Mutating a minibinder against an unannotated Actinomycetes protein

The target is an unannotated protein from Actinomycetes, or possibly one domain of it: MFIFGAIDFSAALVRVGKLLGFKVTVVDARPIFATKKRFQEADEVVVDWPHRWLEKQHVDPRTVIAVLTHDAKFDVPALVIALRTNAGYVGAMGSRRTHEDRLARLKEAGLTDDELARLYSPIGLDLGARTPEETAISIAAQMVQSRWGGTGASLATRSGPIHPGAPR

The starting minibinder is: SKLRKQLKNLDKKMLENKPKIEKLSDEDLAQFDEKPVNEFYDALEDPNKPDEELKKILKKQKKIFKKLKEKIAQ

Predicted starting complex, target first:
């Protein structure tokens, strides 16, 4: 799990990522925010630009990428690289307005509609989350849903088998 | 430009102090406002930012670095 952005929310996502059995790396260019003390449960905390760091990484379908920066200028370079990898999940935090601006910038950077369709933005499931921990759960649930092809619908209101099938 | 060089030099100084920053308490680090820090790092990656804005951003980041060094020395 790659978390781009060392914000207060990122600590909640680190804990949830560790619960799910991910190796969790937090990456941020700002040394005063990207500290191991702040993210004690992360496997790595890296002071680097996310897009520069990501170019050097081996990415596979088990890799999940969460972009949690508030600046579209940081988001776009990292997202351009991330969406061209075979990562199993790429999501980006922000308001719907931030998403619209981000999408326009990604199109200007030359991403195709197929590449853009891989982006979960705004990141997470609509659970009505209000706390950082609840938001982290909404993101993690979307990662699980993306991995196994789940619908996210209530099991109580569905019929048929609980598991849609094993992933390939 | 000279202002761009000052920005890069201040970033280098911040990176050189990373091990000492790691030793600061969460309470000490929470005293730093994210807004001016974010403006500084945005300016490092934005070649089109006008010199007048760079001067303001650099002045704010120099104050932050000075305060950070004072915390490290405690």
């Amino acid at each position: 799990m790659f978390i781009f952005g060392a914000i207060d929310f990122s600590a909640a996502l680190v804990r949830v990522g560790k619960l799910l059995g991910f190796k969790v790396t937090v990456v941020d260019a700002r040394p005063i925010f990207a500290t191991k003390k702040r993210f004690q449960e992360a496997d790595e905390v890296v002071v680097d630009w996310p897009h520069r760091w990501l170019e050097k990484q081996h990415v596979d379908p088990r890799t999940v990428i969460a972009v949690l920066t508030h600046d579209a200028k940081f988001d776009v370079p990292a997202l351009v690289i991330a969406l061209r990898t075979n990562a199993g999940y790429v999501g980006a935090m922000g308001s719907r307005r931030t998403h619209e601006d981000r999408l326009a910038r990604l199109k200007e950077a030359g991403l195709t509609d197929d590449e853009l369709a891989r982006l979960y933005s705004p990141i997470g499931l609509d659970l009505g989350a209000r706390t950082p921990e609840e938001t982290a759960i909404s993101i993690a649930a979307q990662m699980v849903q993306s991995r196994w092809g789940g619908t996210g619908a209530s099991l109580a209101t569905r019929s048929g088998p609980i598991h849609p099938g094993a992933p390939r | 430009s000279k202002l761009r060089k000052q920005l890069k030099n201040l970033d280098k100084k911040m990176l050189e102090n990373k091990p000492k920053i790691e030793k600061l308490s969460d309470e000490d680090l929470a005293q730093f406002d994210e807004k001016p820090v974010n403006e500084f790092y945005d300016a490092l990656e934005d070649p089109n930012k006008p010199d007048e804005e760079l001067k303001k951003i650099l002045k704010k980041q120099k104050k932050i670095f000075k305060k950070l060094k004072e915390k490290i020395a405690q």

All structures here are computer models, and the effects on binding are predicted from them rather than measured.

Mutant 1. E45D/K49R is predicted to diminish binding relative to the starting design, which remains the template, the best design so far. In the template, binder E45 lies against target W49 and forms a salt bridge with target R52, while binder K49 sits near the like-charged target K73. The mutant has no reliable docked position. Aspartate may be too short to reach R52, and arginine keeps the repulsive charge.

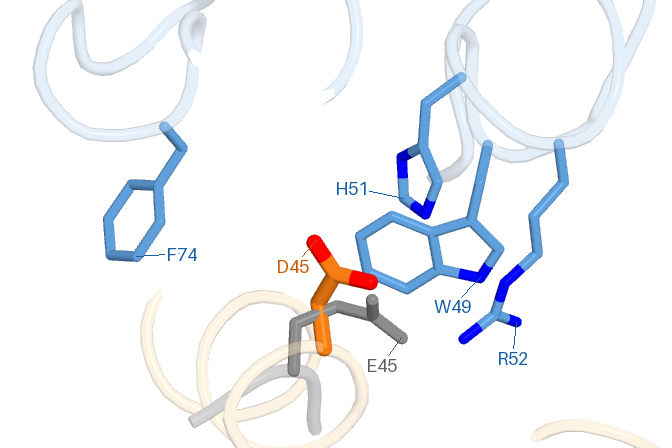
E45D beside target W49, H51, R52 and F74, with the old side chain gray, the new one orange and target residues blue. In every panel, a dashed line is a polar contact in that particular model; the text goes by what most predictions agree on, which may be fewer bonds.

Mutant 2. L24F leaves predicted binding about the same and is not kept. This binder loop residue hydrogen-bonds to target K37 through its backbone, whereas phenylalanine only grazes K37. The salt bridge from binder D46 to target K73 also disappears. These contacts do not explain why the losses cost so little.

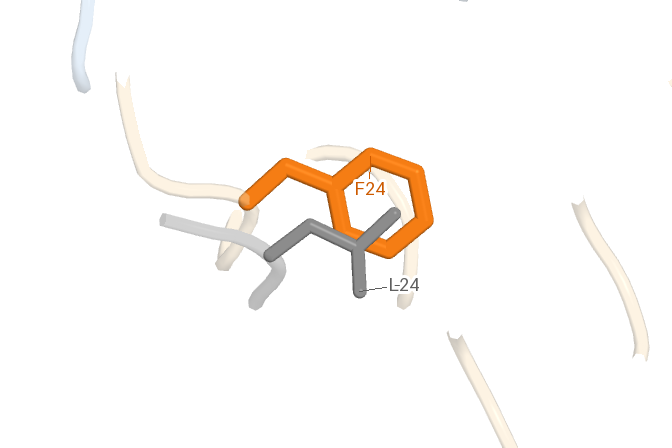
L24F, with no target residue close enough to draw.

Mutant 3. D26L/V37I outperforms the template in silico and replaces it. In binder helix 2, D26 hardly reaches target K37 and R38, but leucine rests against both, plausibly using the nonpolar stems of their side chains. In helix 3, position 37 keeps target F33 and trades R30 for I32. Either mutation could supply the gain.

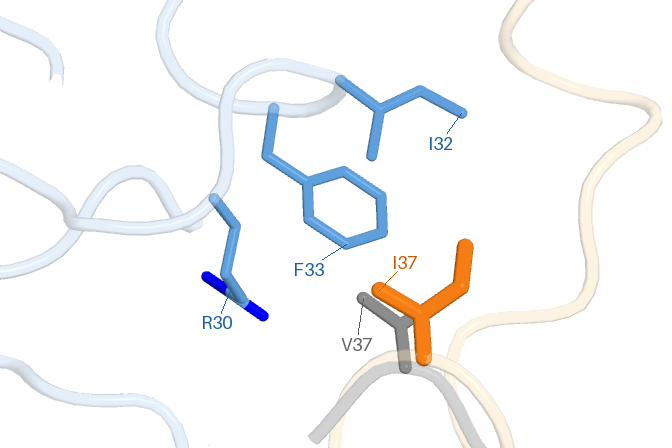
V37I with target R30, I32 and F33.

Mutant 4. F32I/E34I is predicted to diminish binding sharply. The template's loop residue F32 covers target I32, and its E34, in helix 3, leans on target F33. With isoleucine at both positions, the model cannot place the binder confidently. Added hydrophobicity at 34 does not guarantee a fit, though the two effects are not separated here.

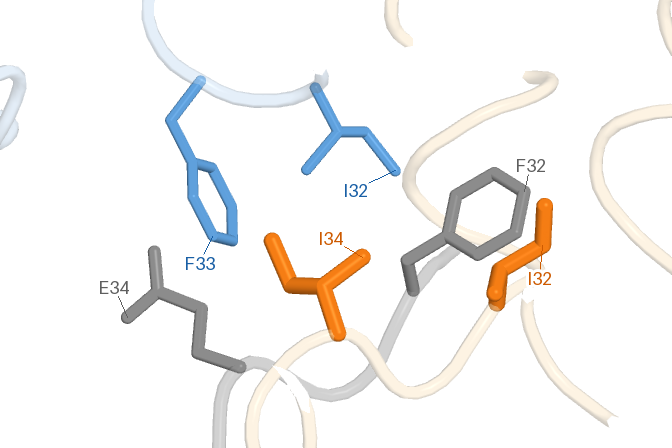
F32I/E34I laid onto the template's pose, with target I32 and F33.

Mutant 5. In silico, M14S/L15M underperforms the template. In binder helix 1, methionine at 15 gains packing on target P31 and V47, which leucine only brushed, but serine at 14 nearly loses P31. The nonpolar proline ring may need cover from position 14 more than it benefits from the new neighbor.

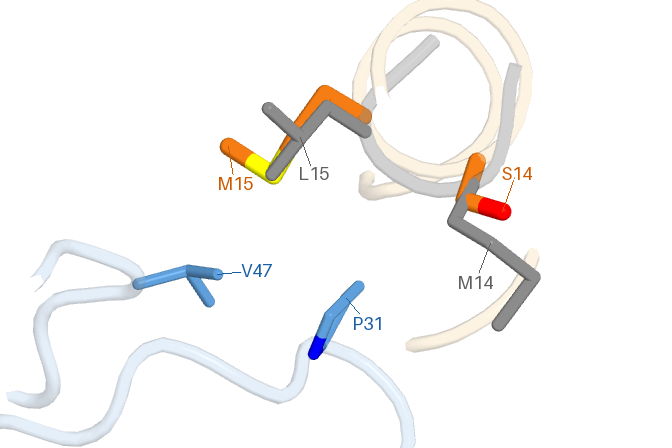
M14S/L15M with target P31 and V47.

Mutant 6. F32M/E45D strongly underperforms in silico. The template's F32 meets target I32, and its E45 touches target W49 and F74 while pairing with R52. No dependable pose survives. E45D is shared with mutant 1, which casts suspicion on the shorter acid, but losing the aromatic ring at 32 may also matter.

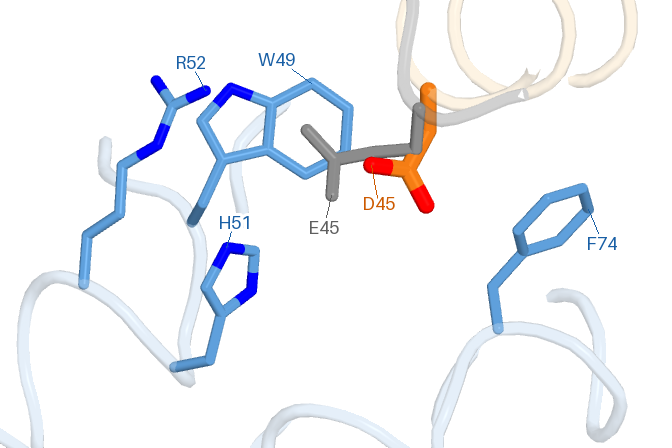
E45D with target W49, H51, R52 and F74.

Mutant 7. E34I alone is predicted to diminish binding greatly. Binder E34 lies along target F33, and its replacement leaves the docking uncertain. This mutation could therefore account for mutant 4 without any harm from F32I. A flexible, charged side chain may suit this spot better than one that branches near the backbone.

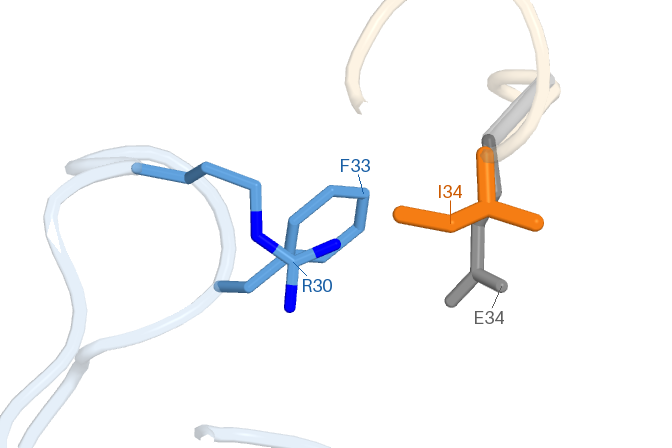
E34I laid onto the template's pose, with target R30 and F33.

Mutant 8. L26D/N38D underperforms by a wide margin in silico, and no trustworthy pose emerges. The template's L26 packs against target K37 and R38, while its N38 hydrogen-bonds to target R30 and touches H70. Since the starting design docks with D26, N38D is the likelier cause, although an acid might seem a natural partner for arginine.

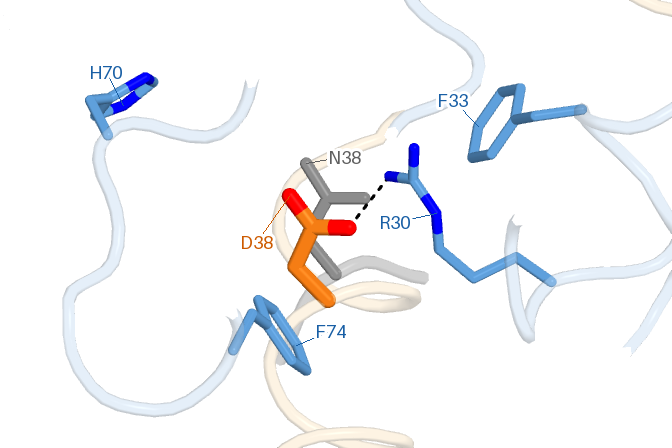
N38D with target R30, F33, H70 and F74.

Mutant 9. L26D/E45M roughly matches the template in silico and is set aside. Binder D26 gives up the packing on target K37 and R38. Binder M45 loses the salt bridge to target R52 but keeps W49 and F74 and adds H51 and P77, so the mutations may offset each other. Beside the aspartate mutants, this suggests that reach matters more than charge at 45.

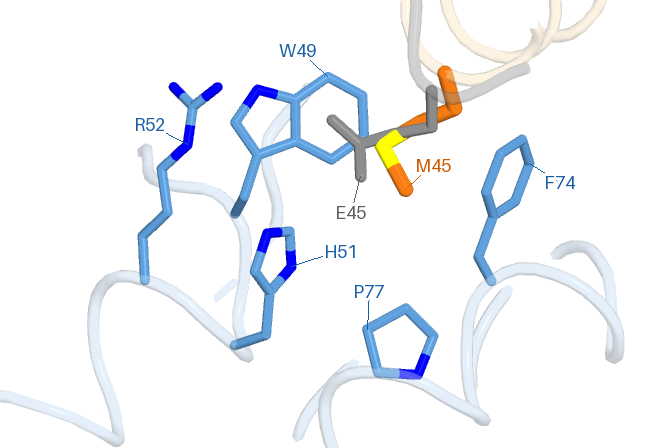
E45M with target W49, H51, R52, F74 and P77.

Mutant 10. L29Q is predicted to boost binding and becomes the template. In binder helix 2, leucine touches target I32, whereas glutamine hydrogen-bonds to target T35 and lies against T35 and R38. Its amide appears well matched to the threonine hydroxyl. Elsewhere, binder L68 picks up target I32, binder I37 and Y41 gain target R30 and F74 respectively, and binder N38 leaves target H70.

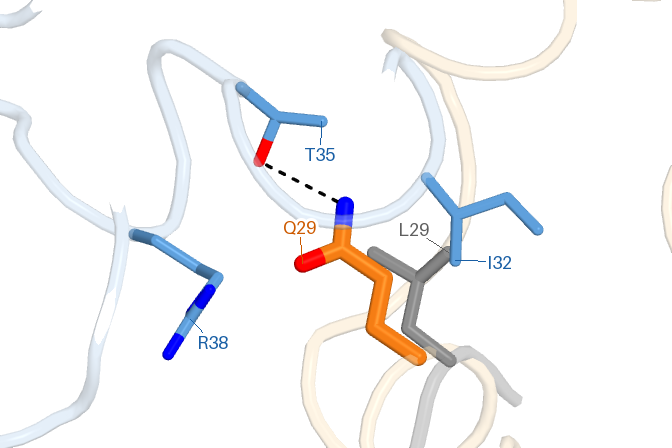
L29Q with target I32, T35 and R38.

Mutant 11. With E34Y, the binder underperforms severely in silico. In the current template, E34 forms a salt bridge with target R30 as well as touching F33. Tyrosine makes no lasting contact, the binder shifts, and its Y41 loses target F74. As with isoleucine, removing the slender acid seems to unsettle the docking.

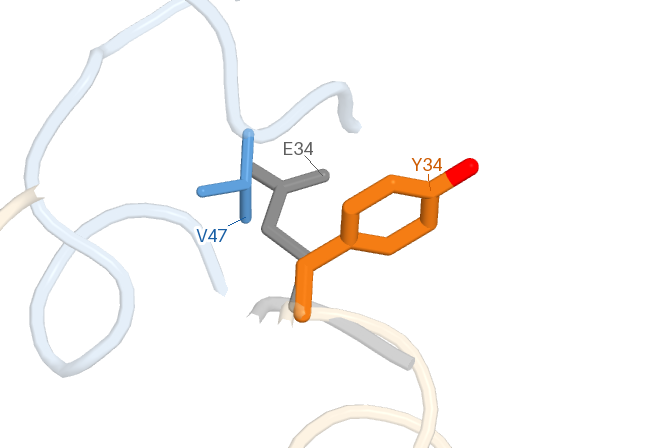
E34Y, with the old binder laid onto the new pose and target V47 drawn.

Mutant 12. I37V/Y41S is predicted to diminish binding steeply, and the model finds no convincing pose. Binder I37 contacts target R30 and F33, while Y41 spans target A29, R30, P31, W49 and F74. Valine at 37 is tolerated in the starting design, so the probable cause is serine's inability to fill the tyrosine's space.

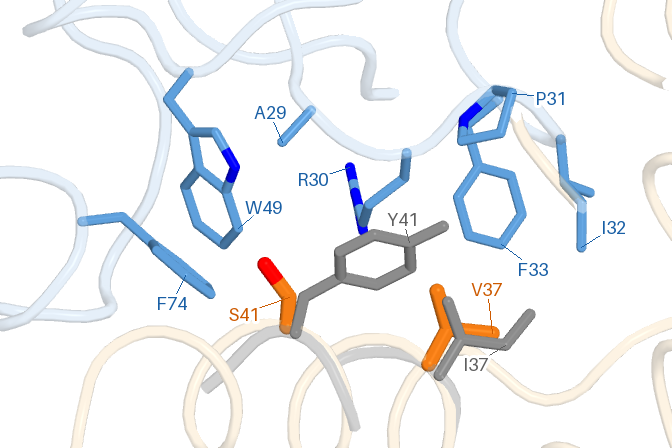
I37V/Y41S laid onto the template's pose, with target A29, R30, P31, I32, F33, W49 and F74.

Mutant 13. Q29N underperforms the template in silico. One carbon shorter, the amide bonds to the backbone of target I32 instead of to T35. Binder I21 gains target I32, but binder L68 loses it, and binder E22 loses target T35 and the K36 backbone. Glutamine's length thus seems important along with its polarity.

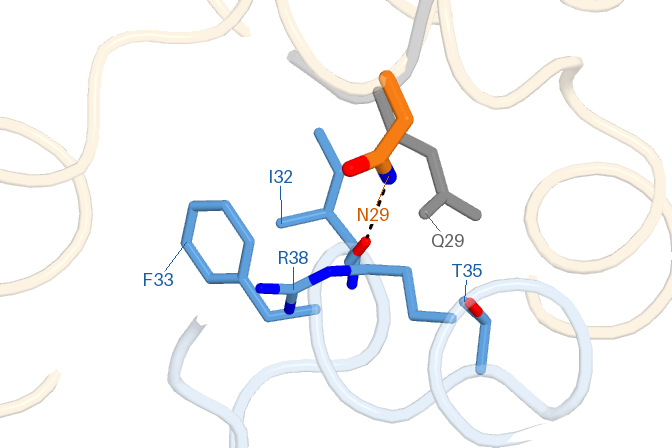
Q29N with target I32, F33, T35 and R38.

Mutant 14. A large drop in binding is predicted for I21L/N38Y. The template's I21 sits on target P31 and its N38 hydrogen-bonds to target R30, but the mutant cannot be docked with confidence. Tyrosine may crowd the site around R30. That fits a preference for a small neutral amide at 38, though I21L could contribute.

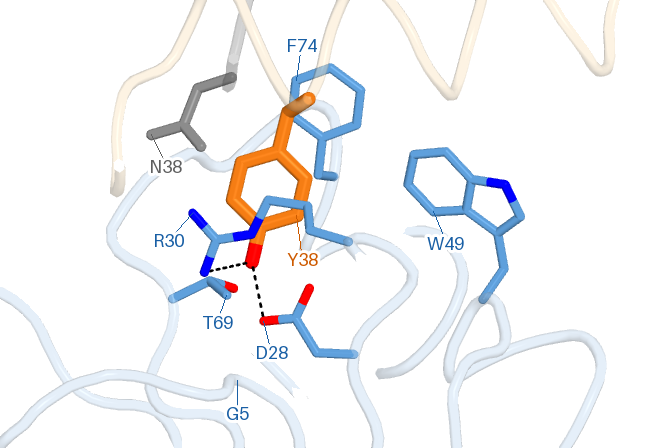
N38Y with target R30, W49, T69 and F74 among its neighbors.

Mutant 15. K23S/Q29E heavily underperforms in silico. Binder position 23 loses its backbone hydrogen bond to target K37, and E29 only skims target I32, T35 and R38. Binder L26 and I37 lose target R38 and R30 respectively, while binder E22 gains packing on target K36. Glutamate has glutamine's length but lacks its hydrogen-bond donor, a possible reason that cannot be separated from K23S.

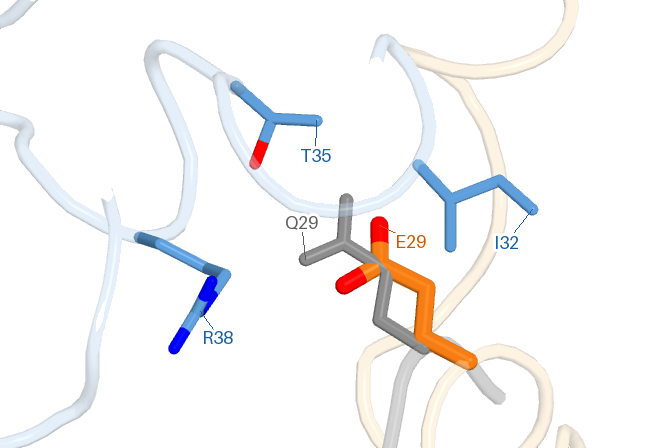
Q29E with target I32, T35 and R38.

Mutant 16. I21N/I64L is predicted to diminish binding markedly. Binder N21 exchanges packing on target P31 for a hydrogen bond to its backbone, and position 64, in helix 4, loses a faint contact with target I32. Binder M14 leaves target P31, K23 leaves target K37, and Q29 leaves target R38, although E22 gains contacts with target K36 and K37. The new polar contacts probably cannot replace nonpolar cover over the proline.

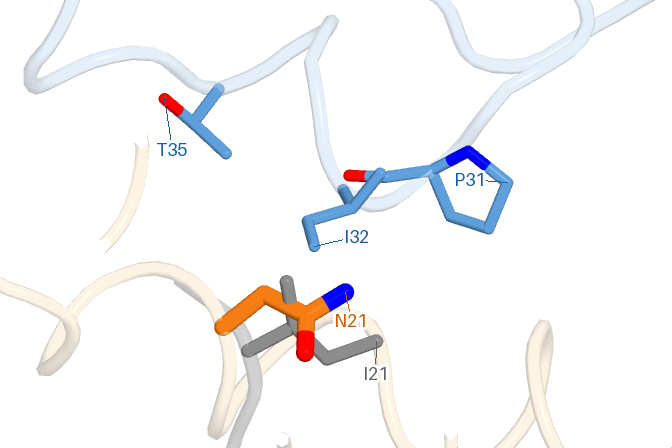
I21N with target P31, I32 and T35.

Mutant 17. D11E/D42S is predicted to boost binding and is carried forward as the template. In binder helix 1, D11 has no stable partner, but the longer glutamate hydrogen-bonds to target W49. In helix 3, D42 touches target K73 yet sits near the negative target D71. Serine removes that repulsion and hydrogen-bonds to D71. Both changes make chemical sense, and neither is tested alone.

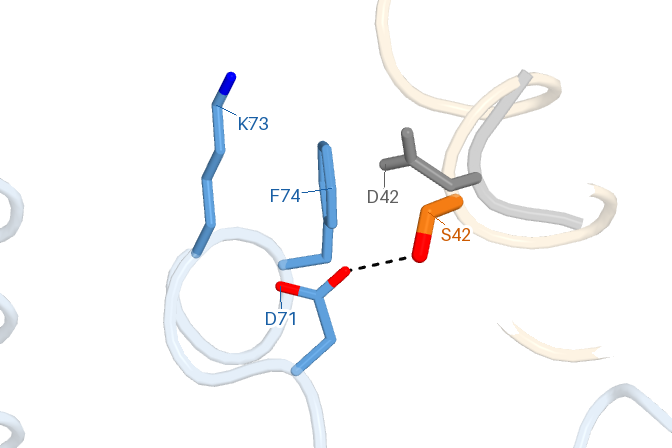
D42S with target D71, K73 and F74.

Mutant 18. K5E/N48D makes little difference to predicted binding and is not adopted. Neither binder position holds a steady target contact before or after. Binder S42 trades its bond to target D71 for packing on K73, hinting that this particular bond is dispensable.

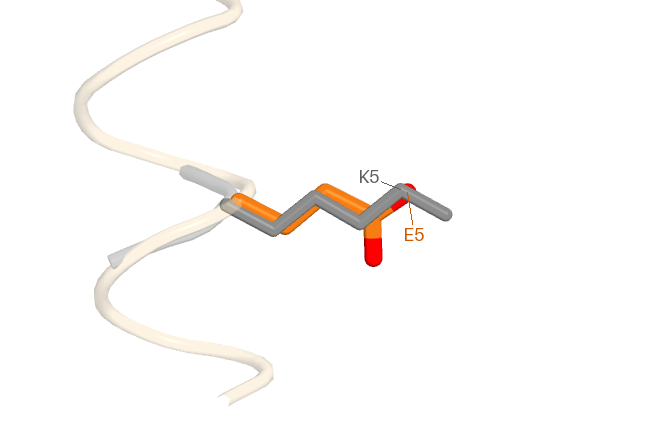
K5E, with no target residue near enough to draw.

The best design overall is mutant 17, which carries D11E/D26L/L29Q/V37I/D42S. It far outperforms the starting design in silico, and its interface is modelled with confidence: SKLRKQLKNLEKKMLENKPKIEKLSLEDQAQFDEKPINEFYSALEDPNKPDEELKKILKKQKKIFKKLKEKIAQ

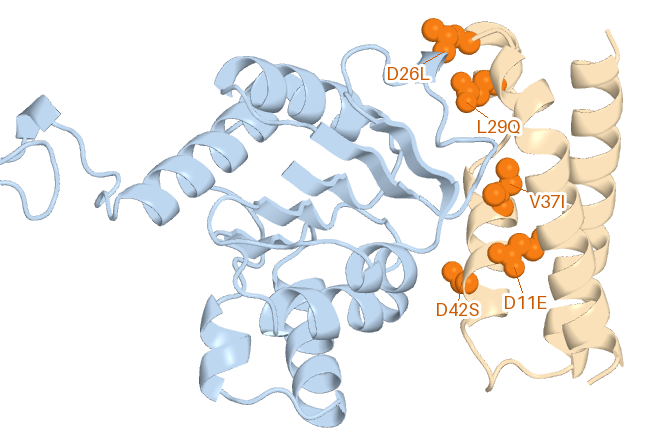
The final complex, with the target pale blue, the binder pale orange and the side chains that differ from the start as orange spheres.

The predictions favor a binder that covers the target loop from A29 to F33, and nearby W49, with nonpolar and aromatic side chains. Binder M14 and I21 cover target P31, F32 and L68 meet target I32, I37 lies on target R30 and F33, and the large Y41 ring bridges that loop and W49. Binder L26 adds packing against target K37 and R38.

Around this core, the favored polar residues have particular lengths and charges: glutamine at 29 for target T35, glutamate at 34 beside target F33, and asparagine at 38 for target R30. Glutamate at 11, reaching target W49, and a small neutral residue at 42, beside target D71, are favored as a pair. Position 45 appears to need a long side chain over target W49, either glutamate or methionine.

The clearest changes to avoid are isoleucine or tyrosine at 34 and asparagine at 29, each unfavorable alone. Evidence from paired mutations also argues against small polar residues at 14, 21 and 41, aspartate at 45, glutamate at 29, and an acid or bulky ring at 38.